The target was a DUF4354 domain-containing protein from Pseudomonadota.

Target sequence: MKKSYLLLYPICFLFSIAASSVPPEVIVYAKQKETGSIFSPHKFTYTKDFDVTVVNFSQGEIDLSKYCFKAMLGMKEFNVDTIDEKLASKKLKNGERLRGVVVFSSNNSDVTQANIVQLTDKCKKN

Starting nanobody (VHH), numbered sequentially along the chain: QVQLVESGGGMVQPGGSLRLSCAASGYSIQFSAMAWVRRAPGKGPEWVSTIIGSIVNTYYADSVKGRFTISRDNAKNTLYLQMNSLKPEDTALYYCARGGVRSLGYSVEDLDYWGQGTQVTVSS

In silico complex, binder last:
Amino acid sequence: MKKSYLLLYPICFLFSIAASSVPPEVIVYAKQKETGSIFSPHKFTYTKDFDVTVVNFSQGEIDLSKYCFKAMLGMKEFNVDTIDEKLASKKLKNGERLRGVVVFSSNNSDVTQANIVQLTDKCKKN
Amino acid sequence: QVQLVESGGGMVQPGGSLRLSCAASGYSIQFSAMAWVRRAPGKGPEWVSTIIGSIVNTYYADSVKGRFTISRDNAKNTLYLQMNSLKPEDTALYYCARGGVRSLGYSVEDLDYWGQGTQVTVSS
């Protein structure tokens, strides 16, 4: 049964899954780690590290290269700066889990307060 | 096995230009910090420039700012350093290097893989 089987009552079928993102059976756990800053002569950037675990409970394979991580502080989103490559490229089989480091950065110090990591298919950067 | 191979060095007159390349294998360069570091004769390593991450932040030492441009081509897995308005003090062995995931790549001590270097000589 695919992830799109959400409690469908008889008259219609759900097309709403196209708007979202990651299959609901793919779970992201994130453990907060260090904060920091990058000094350069013309740029000051704040960072927040997480140890991230992705678990694929779905029936199929998920290709992580089609997704990206975001760190969240309420409504604010922060982009990945550096990441263990496997978290950005591995194809996870049913039941497989994968752990690695993700570092987020921003010129806004609010990133150091980010406490949630989400996986999304809405990737606007290279 | 991570490998970094620099090329594009050579001899050039003051005011000239060179473009260095660093071909990476064993990993994708877009996910970590990548740096250029140079070592002039009789001197220690000097950080030159860094490009970081998927949002593509770039950083330069004051001595090269405005003359050098770091870039990369993720499809070719290749890092570049465009060097313009070259001066005799730019003469050095130029290395490309990778920072670890938690390293931000502008401290020489935080760079974990290094190429063999390519020589740049600027002289009349």

All structures and binding effects here are model predictions, and experiments might show something different.

## Mutant 1: Y27F+I55L

Y27F+I55L was predicted to be harmless but brought no gain, so the starting design remained the current lead. The start had no reliable binding pose for comparison. In the mutant, CDR1's Phe27 only grazed target Glu85, while CDR2's Leu55 rested against target Asn79.

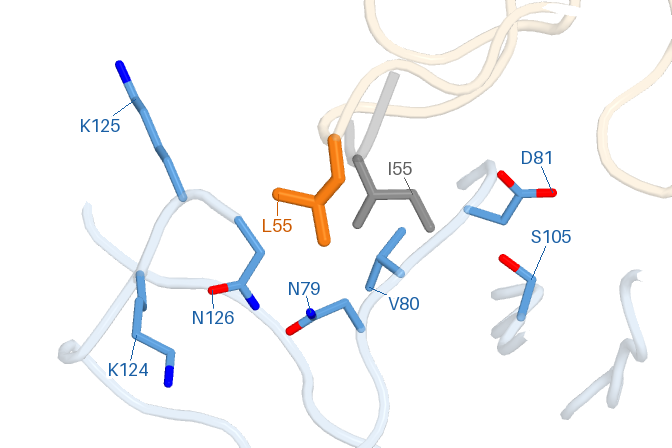
I55L is shown near target Asn79, Val80, Asp81 and Ser105, with the old side chain gray, the new one orange and target residues blue. Dashes in these pictures mark polar contacts in a single prediction; the text goes by what most predictions agree on, which may be fewer bonds.

## Mutant 2: S32Y+L104R

With S32Y+L104R, the modelled interface improved greatly, and this mutant became the current lead. The binder now had a defined pose. Tyr32 in CDR1 lay against target Glu85 and hydrogen-bonded to its backbone. Arg104 in CDR3 formed a salt bridge with target Asp81, hydrogen-bonded to Thr82 and packed against Ile38. Leucine cannot make those polar contacts, and serine has far less reach than tyrosine, so either edit or both could explain the gain.

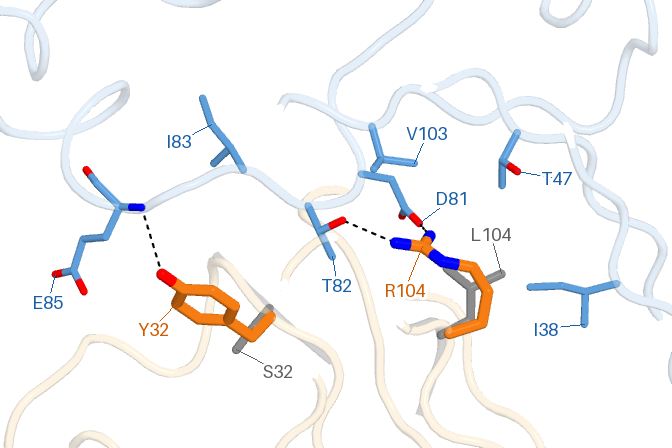
S32Y+L104R is shown with target Ile38, Asp81, Thr82 and Glu85.

## Mutant 3: I55N+R104S

I55N+R104S was predicted to be very harmful, leaving no dependable pose. Binder Ile55 had only skimmed target Asn79 and Ser105, whereas Arg104 had engaged target Ile38, Asp81 and Thr82. A short, neutral serine cannot keep the salt bridge, although this pair alone did not separate the two edits.

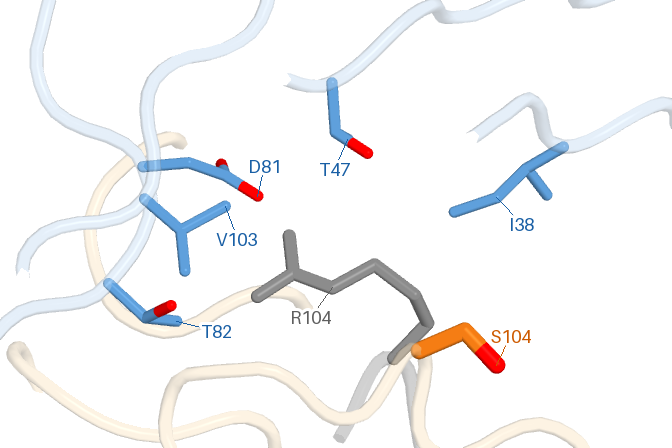
R104S is overlaid on the current lead's pose near target Ile38, Asp81 and Thr82.

## Mutant 4: Y59K

The modelled interface deteriorated with Y59K in CDR2. Tyr59 had packed against target Ile38, Ser40 and Lys43 and hydrogen-bonded to Thr45, but lysine merely brushed Phe39 and Ser40. Binder Asn57 traded its hydrogen bond to target Lys43 for contact with Ile38. New hydrogen bonds from the binder backbone at Ser54 and Ile55, to target Asp81 and Lys43 respectively, apparently could not make up for the ring's broad surface.

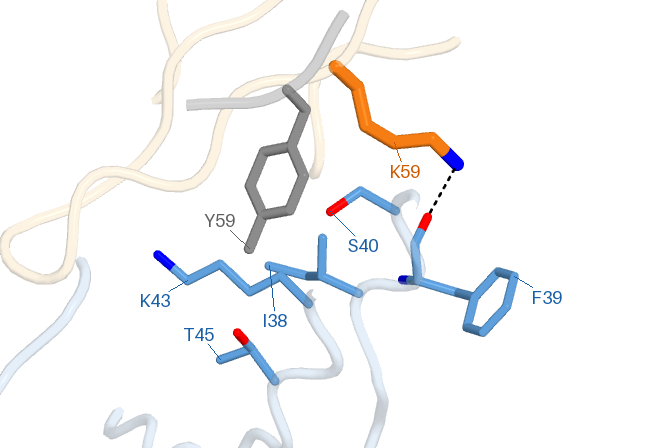
Y59K is shown with target Ile38, Phe39, Ser40, Lys43 and Thr45.

## Mutant 5: V101Y

V101Y, in CDR3, made the modelled interface deteriorate sharply. The binder's Val101 had nestled against target Thr82, Ile83, Asp84 and the target's own Val101, with its backbone hydrogen-bonded to Thr82. The mutant could not be placed with confidence, perhaps because this site had no room for an aromatic ring.

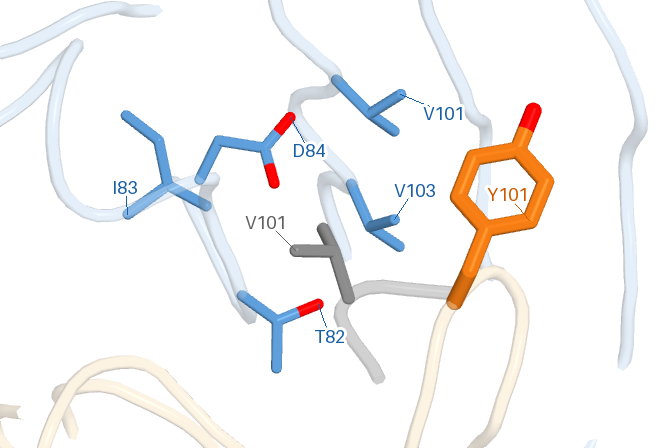
V101Y is overlaid on the current lead's pose near target Thr82, Ile83, Asp84 and Val101.

## Mutant 6: V101Q

V101Q was predicted to be very harmful as well, and the pose again became uncertain. Glutamine is slimmer than tyrosine, but both are longer and more polar than valine. Together, the two mutants suggested that this site suited a compact, nonpolar side chain.

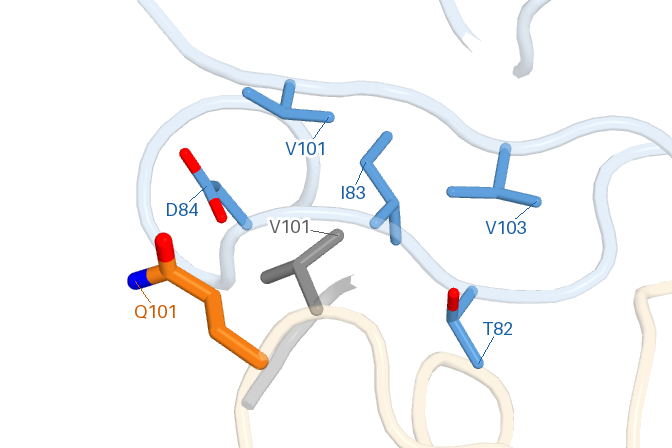
V101Q is shown with target Thr82, Ile83, Asp84 and Val101.

## Mutant 7: Y106L

Y106L in CDR3 was predicted to be helpful and was carried into the current lead. Leucine packed against target Ile38, just as tyrosine had. The new contacts appeared in CDR2, where binder Ile55 settled against target Val80, Asp81 and Ser105. The smaller side chain may have let the nanobody seat more closely, which shows why it pays to look beyond the edited loop.

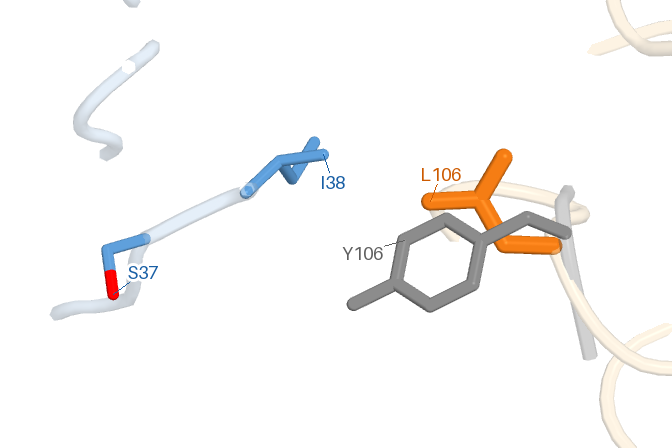
Y106L is shown beside target Ser37 and Ile38.

## Mutant 8: I55N

On its own, I55N was predicted to be harmless, and the current lead stayed as it was. Ile55 had packed against target Asn79, Val80, Asp81 and Ser105. Asparagine kept the Asp81 contact, bonded to it through the backbone and hydrogen-bonded to Ser105's side chain and backbone, while binder Tyr59 lost its packing against target Ser40. Polar bonds seemingly offset the lost packing. In hindsight, this pointed to R104S as the likelier problem in mutant 3.

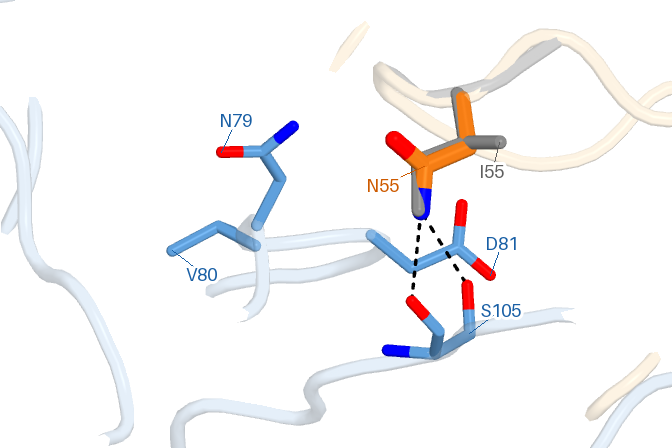
I55N is shown with target Asn79, Val80, Asp81 and Ser105.

## Mutant 9: Y59R

Under Y59R, the modelled interface deteriorated badly. Tyrosine's packing against target Ile38 and Ser40 gave way to glancing contacts with those residues and with Phe39, Lys43 and Thr45. Binder Ser54 gained a hydrogen bond to the backbone of target Val80, but binder Ile55 stopped packing against target Asp81. As with lysine, a flexible, positive chain seemed a poor substitute for a ring beside the target's positive Lys43.

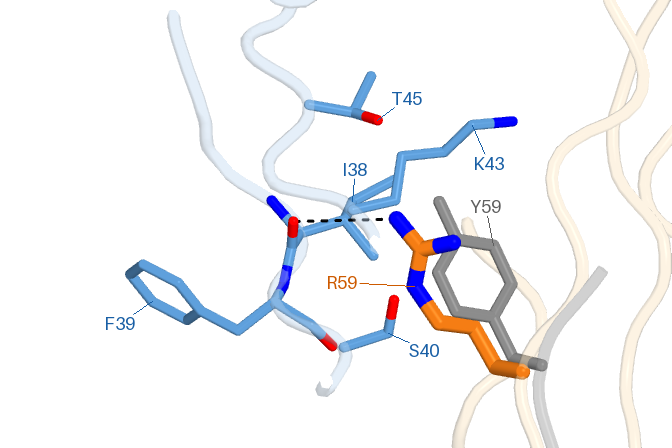
Y59R is shown with target Ile38, Phe39, Ser40, Lys43 and Thr45.

## Mutant 10: S54Y+R104T

The pair S54Y+R104T was predicted to be very harmful. In CDR2, Tyr54 kept serine's backbone hydrogen bond to target Asp81 and added nothing. Thr104 still met target Ile38 but lacked arginine's bonds to Asp81 and Thr82, and binder Ile55 lost its packing against target Val80, Asp81 and Ser105. The missing salt bridge was a plausible cause, though the bulky tyrosine may also have disturbed its neighbour.

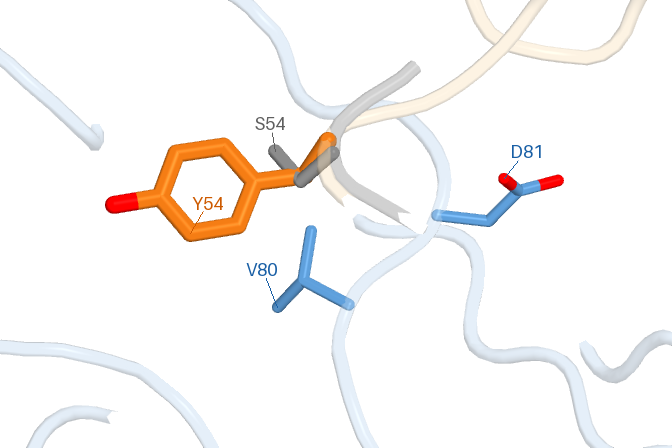
S54Y is shown beside target Val80 and Asp81.

## Mutant 11: N57K

After N57K in CDR2, the modelled interface deteriorated severely, and no trustworthy pose remained. Asn57 had hydrogen-bonded to target Lys43. Lysine would replace that neutral partner with a positive charge, probably repelling the target's lysine.

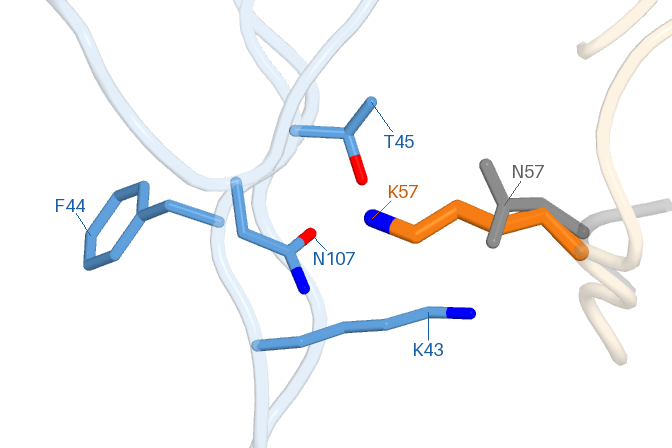
N57K is overlaid on the current lead's pose near target Lys43, Phe44, Thr45 and Asn107.

## Mutant 12: N57I

N57I was also predicted to be very harmful and left the pose unresolved. Isoleucine is uncharged, so repulsion could not explain both results at this position. Both edits removed asparagine's small amide, suggesting that its fit or its bond to target Lys43 mattered.

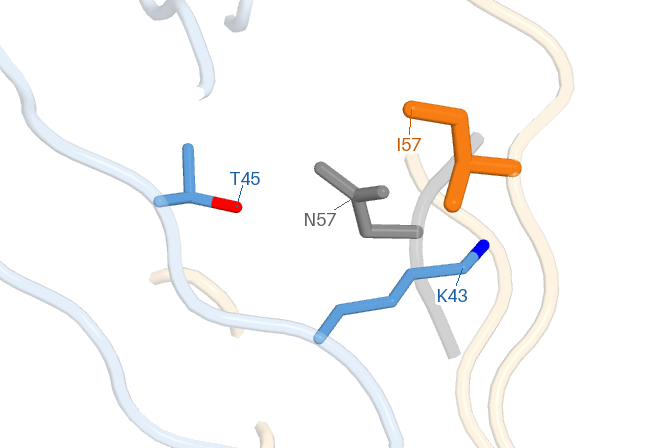
N57I is shown beside target Lys43 and Thr45.

## Mutant 13: S54L

S54L improved the modelled interface and joined the current lead. Leucine preserved the backbone-to-backbone hydrogen bond with target Asp81 and added packing against Val80, which neither serine nor tyrosine had provided. This hydrophobic pairing probably outweighed the loss of binder Tyr59's packing against target Ser40.

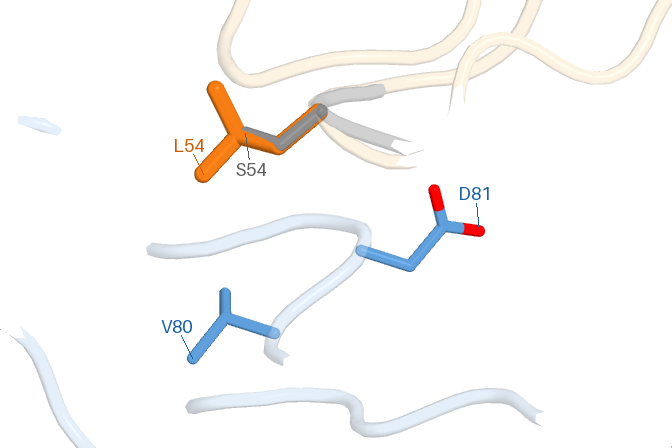
S54L is shown beside target Val80 and Asp81.

## Mutant 14: F31L+V56R

F31L+V56R was predicted to be very harmful, with no convincing pose. Phe31 in CDR1 had lain across target Ile83, Glu85 and Ala88, its backbone bonded to that of Ile83, while Val56 in CDR2 had hardly reached target Asp81. Losing the ring may have weakened an anchor, but the long arginine could also have disrupted the fit.

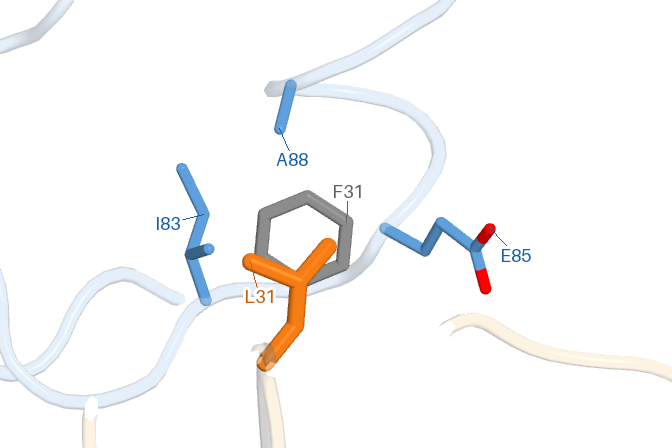
F31L is overlaid on the current lead's pose near target Ile83, Glu85 and Ala88.

## Mutant 15: F31Y+R104P

With F31Y+R104P, the modelled interface deteriorated. Tyr31 reproduced phenylalanine's contacts, whereas Pro104 kept only the packing against target Ile38. Binder Leu54 gained a backbone hydrogen bond to target Asp81, and binder Tyr59 returned to target Ser40. The loss of arginine's polar bonds looked the likelier cause, although neither edit was tested alone.

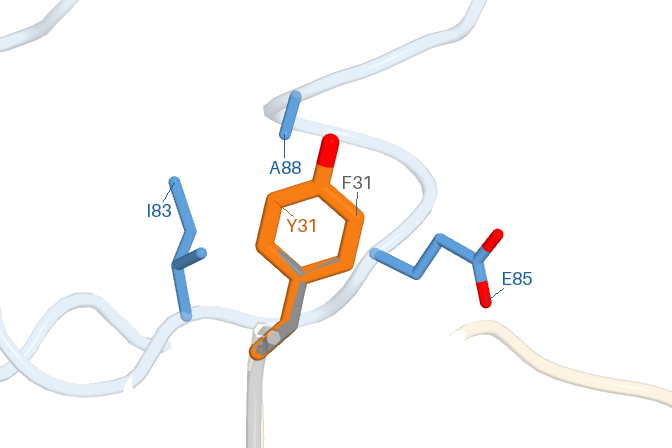
F31Y is shown with target Ile83, Glu85 and Ala88.

## What the predictions favor

The best design was mutant 13, which carried S32Y+S54L+L104R+Y106L. Its modelled interface was confidently placed and greatly improved over the start.

Final sequence: QVQLVESGGGMVQPGGSLRLSCAASGYSIQFYAMAWVRRAPGKGPEWVSTIIGLIVNTYYADSVKGRFTISRDNAKNTLYLQMNSLKPEDTALYYCARGGVRSRGLSVEDLDYWGQGTQVTVSS

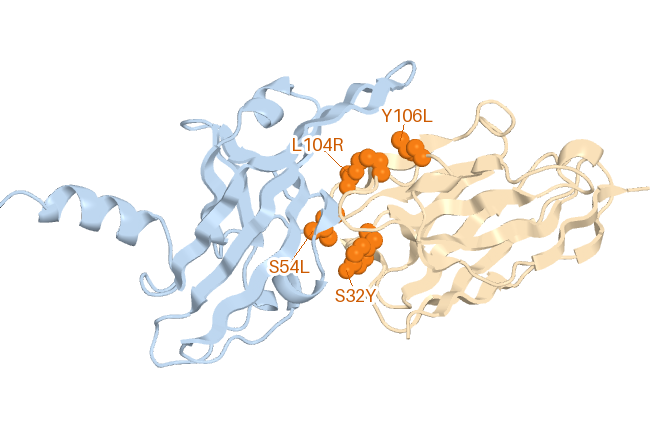
The whole final complex is shown with the target pale blue, the binder pale orange and the side chains that differ from the start as orange spheres.

The predictions favor a binder that grips the target from Val80 to Glu85 with all three loops. In CDR1, that means aromatic rings at 31 and 32 against target Glu85, with binder Ser28 hydrogen-bonding to the same residue.

In CDR2, they favor leucine at 54 against target Val80, asparagine at 57 near target Lys43, and tyrosine at 59 against target Ile38 and Lys43. Position 55 appears more forgiving, accepting either isoleucine's packing or asparagine's hydrogen bonds.

In CDR3, they favor a compact valine at 101, leucine at 106 against target Ile38, and arginines facing the target's acids. Binder Arg104 pairs with target Asp81, and binder Arg102, which was never varied, pairs with target Asp49 and Asp51.

The models argue against longer, more polar side chains at binder position 101, positive charges at 57 or 59, and losing the amide at 57. Replacing Arg104, or pairing the loss of the Phe31 ring with arginine at 56, also looks unfavorable, though that evidence came only from combined edits.